Redesigning a minibinder for an ECF sigma factor

The starting design is a 92-residue minibinder that rests its first two helices against a largely helical surface of its target, an RNA polymerase ECF-type sigma factor from a hydrothermal vent metagenome. Every complex described here is a computed model, and every binding outcome is a prediction drawn from those models.

Target sequence: MGNSRLLEEHWGEYSSDVFNFMRRMGAGQNDAADLAQETFLRALRGAGRFRGDSSVRTWLFGIARNVFRESLRHHERHRTAPLTPEIDRSAGDGSQTSWVEIETVLATLNTDDREALVLRFVFDLSGEETADTLGISHDAARQRISRARAAFKRNWESS

Starting design: MRRVSRNELKQLEYDIIKGVFAFLRFAVRRLAEEGLDVSDERIRRAGREVRRRAMEFLAEEAGRGIDFEELARLVWERFLEIAREALEELRR

Backbone model:
Amino acid sequence: MGNSRLLEEHWGEYSSDVFNFMRRMGAGQNDAADLAQETFLRALRGAGRFRGDSSVRTWLFGIARNVFRESLRHHERHRTAPLTPEIDRSAGDGSQTSWVEIETVLATLNTDDREALVLRFVFDLSGEETADTLGISHDAARQRISRARAAFKRNWESS
Amino acid sequence: MRRVSRNELKQLEYDIIKGVFAFLRFAVRRLAEEGLDVSDERIRRAGREVRRRAMEFLAEEAGRGIDFEELARLVWERFLEIAREALEELRR
């Protein structure tokens, strides 16, 4: 009841988070909308069983991750590719790296590394929240984040 | 008036996508309250159809030279009609 209420109260924000997670993982708009839709259907079906050991937001990202990885296995079996992401060209902030450049480098990373960076640095999940979402220990999450940062830096510098 | 900007179109597309998430929430709760056992597959299809139809309507109306305020109103009115039809189909 309480966690179902939190999902209801924050629906707009969480809907945006899940959709944008799929986009940052490389899904095109239609695919991201489908994957987010699936995430929310599962969340709506499972909200009564959620115990509240983690935040609703972290729980939703856990479902979103599972949905995304299932879609990857489906694409491998059926050779279906997602649509190419639409690139945001609003790079007028002067001194900062554009999202276009960041997304290009993210696309060079394996799924585990990309996922860790997106959760930790795009969505500002703590190291603990990231570990919970990934279903791994806090130490393992720290090591994965560290590895993912190194891979990102290496690929950024060679781009 | 003038044509809706690219950014304004992207905003309306995003609004449609969020509207479908709200539709799913409403449909799941309403069908359960009515005691109807509708498969998740049918609900998924309904959500995709609502999005597809609303996006088609947006694309059609955006080409007619109406301003953003009028386009947003028409799209949302049409979205609600599409969503209601989809819910009735799920009841069948």

On the binder's first helix, Tyr14, Ile17 and Phe21 gather around the target's Phe19, while Arg25 and Arg29 pair with its Glu8. On the second helix, Arg44, Arg48 and Arg51 face the target's acidic Glu38 and Asp34. Each mutant is built from and compared with the current lead, the best design so far, beginning with this one.

The first mutant, K18N+R51N, is predicted to bind far worse. In the lead, Lys18 only grazes the target's Ser16, while Arg51 lies against its Ala33 and forms a salt bridge with Asp34. Asparagine gives up that charge pairing, a plausible cause, but the mutant cannot be placed reliably on the target and either replacement could be responsible.

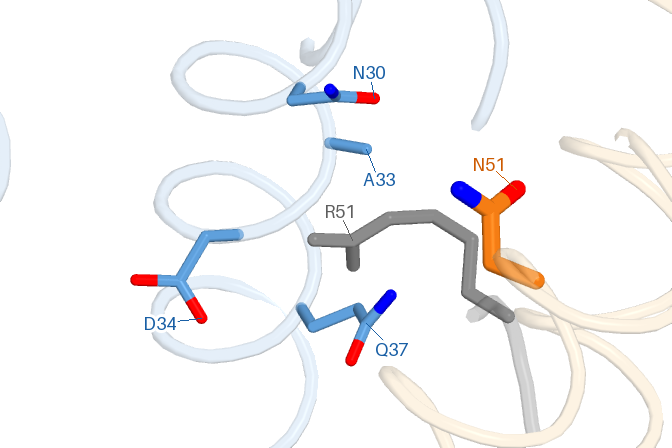
R51N beside target Ala33, Asp34 and Gln37, with the old side chain gray, the new one orange and the target's residues blue. Throughout, dashed lines are the polar contacts of just the one model drawn; the text counts only contacts that most of the models share.

Y14F+F21V brings a large predicted loss. Phenylalanine lacks the hydroxyl that lets Tyr14 hydrogen bond to the target's Ser16, and valine is probably too short to fill Phe21's place among target Trp11, Ser15, Phe19 and Ala36. No dependable binding arrangement emerges, and the two effects cannot be separated.

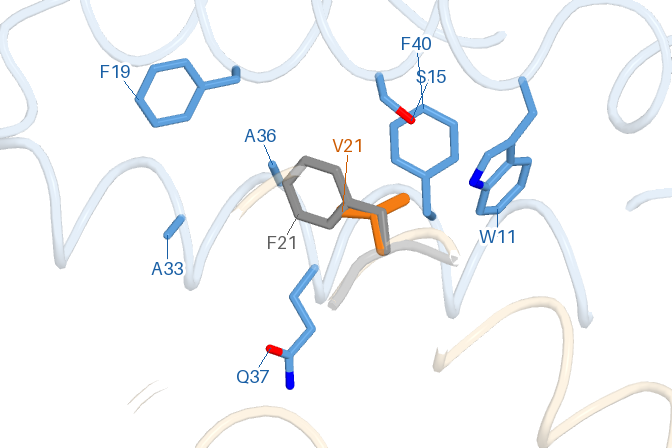
F21V among target Trp11, Ser15, Phe19 and Ala36.

R25L is expected to reduce affinity. Arg25 makes a salt bridge with the target's Glu8 and lies along its Trp11 and Leu44. Leucine still touches Glu8 and Leu44 but loses the charge pair and the Trp11 contact, and the binder's Phe21 parts from target Phe19. New contacts from binder Ala22 and Asp40 apparently do not compensate.

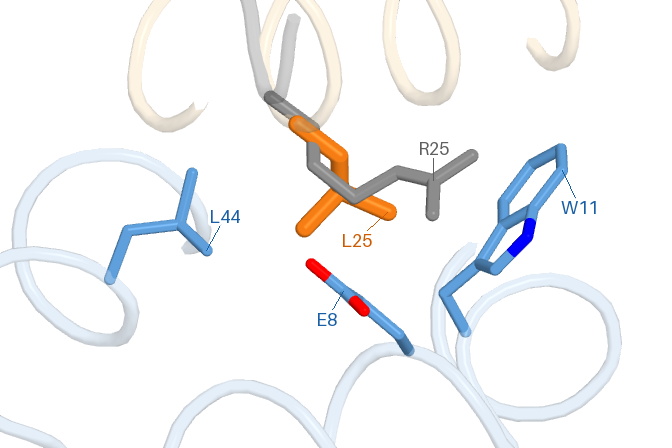
R25L with target Glu8, Trp11 and Leu44.

With K10R, predicted binding is essentially unchanged. Lys10, early in the first helix, has no consistent partner, whereas arginine forms a salt bridge with Asp88 in a target loop. A charge pair at the edge of an interface may gain little over contact with water, and the lead keeps its lysine.

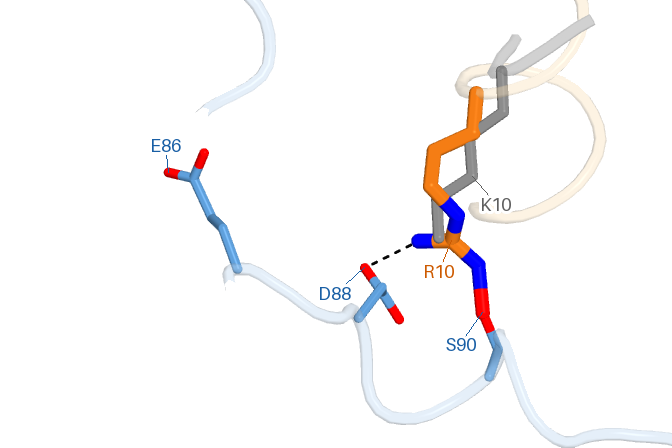
K10R near target Glu86, Asp88 and Ser90.

K18W+R51K is expected to reduce affinity sharply. Tryptophan puts a bulky ring where Lys18 skims the target's Ser16. Lysine preserves the charge at binder position 51, but lacks the flat guanidinium group that arginine offers target Asp34. Crowding or poorer pairing could be at fault, though the modeled complex is too uncertain to say.

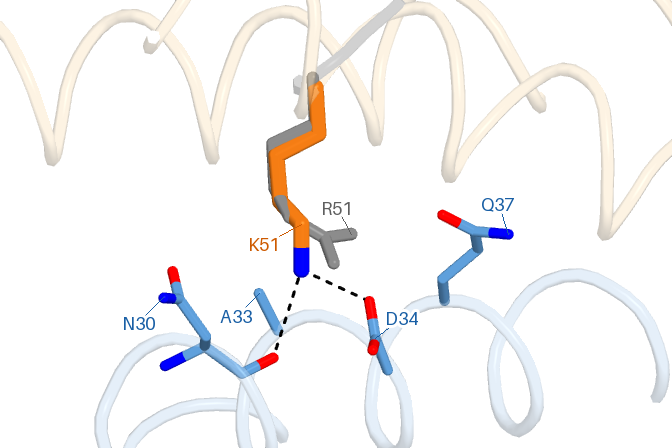
R51K beside target Ala33, Asp34 and Gln37.

K10Y leaves predicted binding about the same. Where the binder's lysine has no steady contact, tyrosine merely brushes the target's Glu86, again suggesting a tolerant, peripheral position. The replacement is not kept.

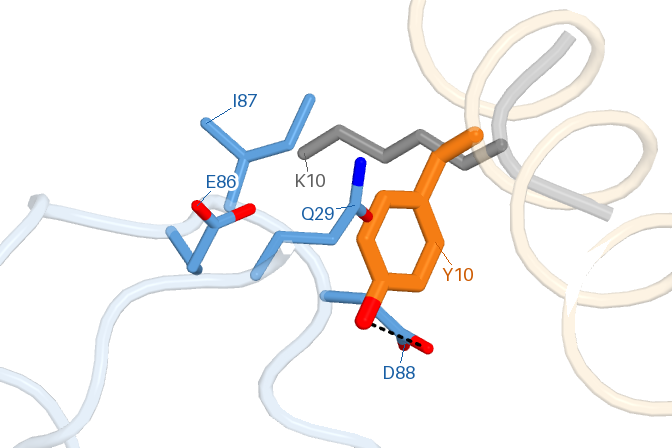
K10Y near target Glu86, Ile87 and Asp88.

F21Q is predicted to bind far worse, and the mutant finds no convincing placement. This time position 21 changes alone. Trading the ring for a polar amide probably removes important nonpolar packing against the target's Trp11, Phe19 and Ala36.

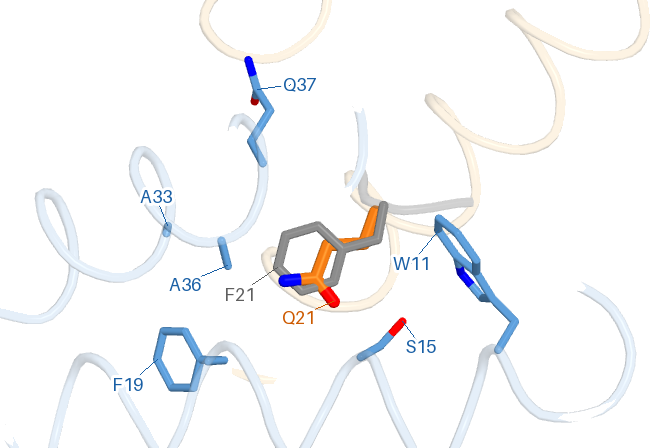
F21Q among target Trp11, Ser15, Phe19 and Ala36.

For I17R, the predicted loss is large. Ile17 nestles against the target's Phe19 and Gln29, and arginine retains only Phe19. The binder's Tyr14 and Phe21 also lose touch with that ring, and its Arg44 leaves target Leu41. A long, charged side chain here seems to unsettle the surrounding hydrophobic cluster.

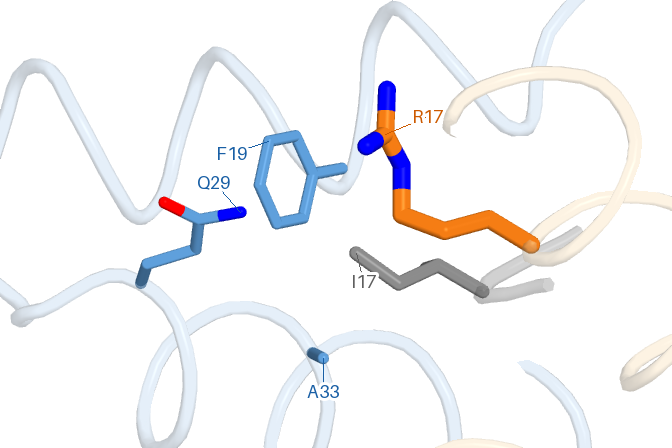
I17R with target Phe19, Gln29 and Ala33.

Predicted binding is greatly reduced by R48N+R51N. Both second-helix arginines meet the target's Asp34 in the lead, Arg51 through a salt bridge, and with short, neutral asparagines the binder's position becomes uncertain. Every mutant so far that replaces Arg51 fares badly, which suggests it matters, although each carries another replacement too.

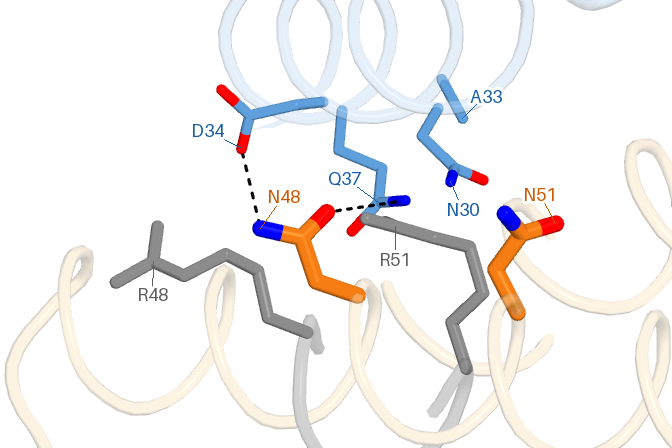
R48N+R51N opposite target Asn30, Ala33, Asp34 and Gln37.

F21L is expected to enhance affinity and becomes the current lead. Leucine keeps phenylalanine's contacts with the target's Trp11, Ser15 and Ala36, gives up Phe19, and reaches Gln37 and Phe40. The likely explanation is shape: a branched aliphatic side chain may fit this hollow better than a flat ring while remaining hydrophobic.

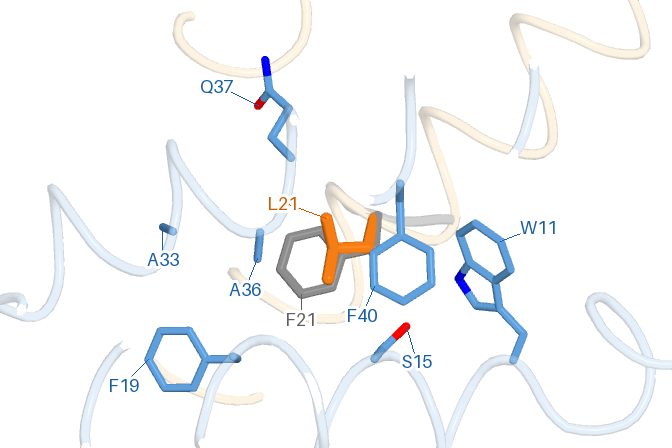
F21L among target Trp11, Ser15, Phe19, Ala36, Gln37 and Phe40.

K18L+A22S gives a predicted gain. In the current lead, Lys18 hydrogen bonds to the target's Ser16, and leucine instead lies against both Ser15 and Ser16. Ala22 hardly reaches target Trp11, whereas serine hydrogen bonds to it. The binder's Tyr14 also gains a hydrogen bond to target Asn20, while Leu21 loses its Trp11 contact. Closer packing and the new polar bonds may both help, so neither replacement gets sole credit. Both join F21L in the current lead.

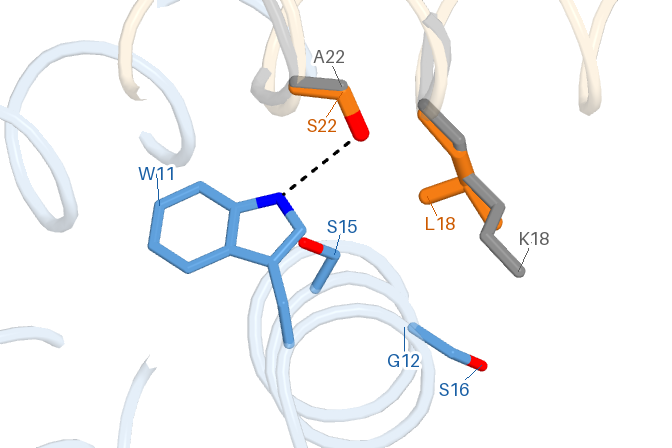
K18L+A22S beside target Trp11, Gly12, Ser15 and Ser16.

L21N is predicted to bind worse. Asparagine hydrogen bonds to the target's Ser15 and touches Trp11, but abandons leucine's contacts with Ala36, Gln37 and Phe40. On the second helix, Arg48 loses target Asp34 and Arg51 loses a hydrogen bond to Gln37. The new polar bond appears to be a poor exchange for nonpolar packing.

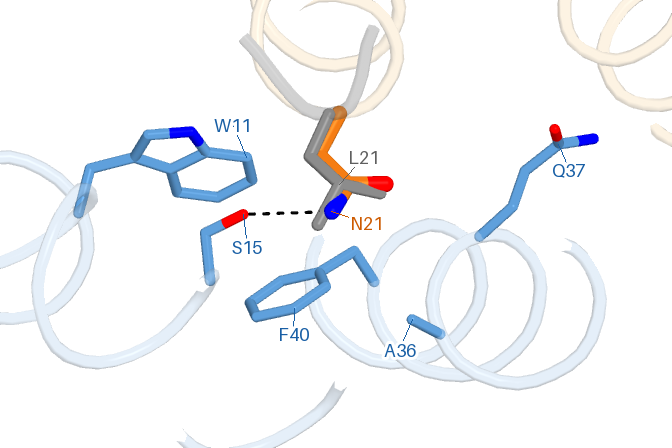
L21N among target Trp11, Ser15, Ala36, Gln37 and Phe40.

N7E+I82L makes no clear difference to predicted binding. Glutamate drops Asn7's faint contact with the target's Ser90, and position 82, on the binder's third helix, has no steady target contact before or after. Elsewhere, binder Val38 gains a backbone hydrogen bond to target Arg45, while the binder's Tyr14, Leu18 and Arg44 lose some contact. These shifts may cancel out, and the lead stands.

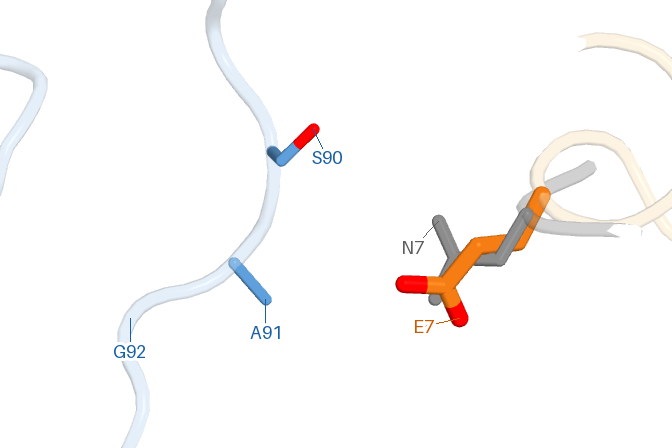
N7E near target Ser90, Ala91 and Gly92.

With D15E+L24V, predicted binding is roughly unchanged. Neither acidic side chain at binder position 15 engages the target consistently, and valine at 24 meets target Gln37 as leucine does. The binder gains contacts around the target's Arg45 and loses others at Ser16, Asp34 and Gln37. These conservative replacements seem tolerated but are not carried forward.

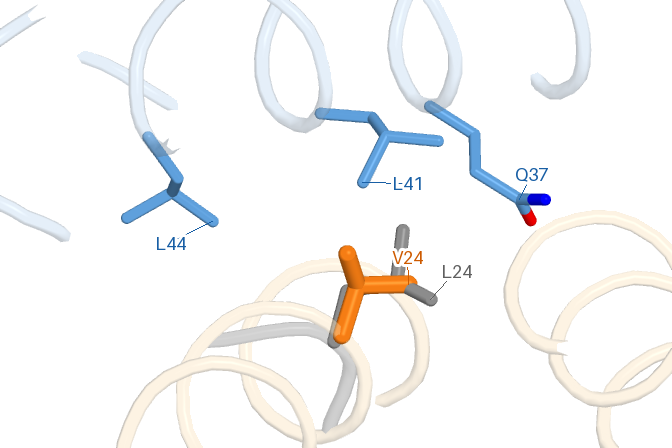
L24V with target Gln37, Leu41 and Leu44.

N7F+L21Q produces a large predicted loss. Phenylalanine at binder position 7 loses the glancing contact with target Ser90. Glutamine at 21 hydrogen bonds to the target's Ser15 and still meets Phe40, but lets go of Ala36 and Gln37, and the binder's Arg51 loses its hydrogen bond to Gln37. Given the earlier polar replacements at 21, L21Q is the likelier cause, although it is not isolated here.

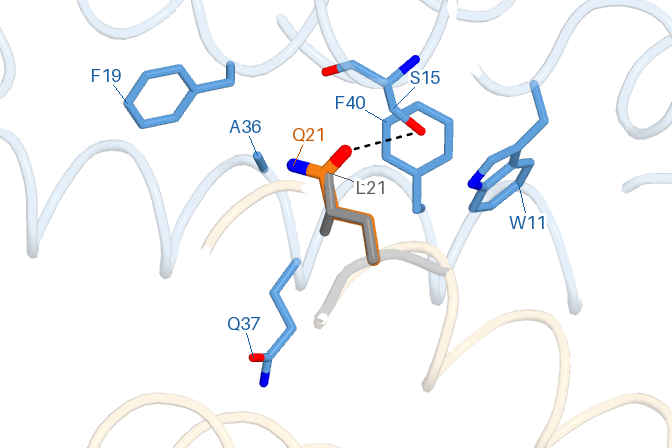
L21Q among target Ser15, Ala36, Gln37 and Phe40.

The best design overall carries K18L+F21L+A22S. It is predicted to bind far better than the starting design, and its interface is modeled with confidence.

Final design: MRRVSRNELKQLEYDIILGVLSFLRFAVRRLAEEGLDVSDERIRRAGREVRRRAMEFLAEEAGRGIDFEELARLVWERFLEIAREALEELRR

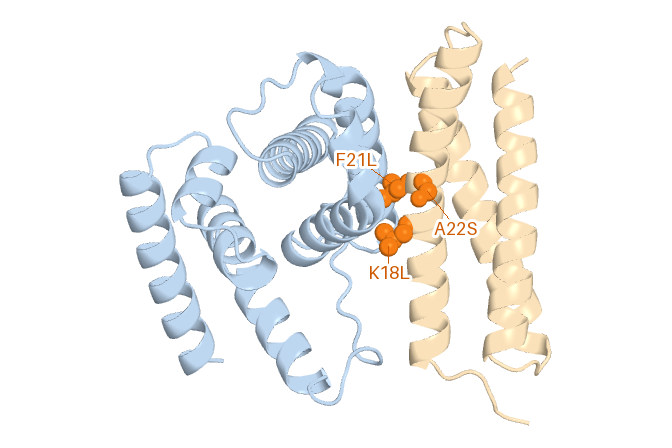
The whole final complex, with the target pale blue, the binder pale orange and the side chains of K18L, F21L and A22S as orange spheres.

For this target, the predictions favor a first helix with a hydrophobic center. Binder position 21 does best with leucine, set against the target's Ser15, Ala36, Gln37 and Phe40, and position 17 suits isoleucine beside target Phe19. Leu18 and Ser22 are favored as a pair, the first covering target Ser15 and Ser16 and the second hydrogen bonding to Trp11. The binder's Tyr14 adds hydrogen bonds to target Ser16 and Asn20.

Around that center, the models favor keeping complementary charges: binder Arg25 and Arg29 by the target's Glu8, Arg44 by its Glu38, Arg48 and Arg51 by its Asp34, and Asp40 by its Arg45. They argue against polar amides at binder position 21, arginine at 17 and leucine at 25, and less directly against replacing Arg51. The replacements tried at 10, 15, 24 and 82, like glutamate at 7, offer little predicted benefit, even when a new salt bridge appears.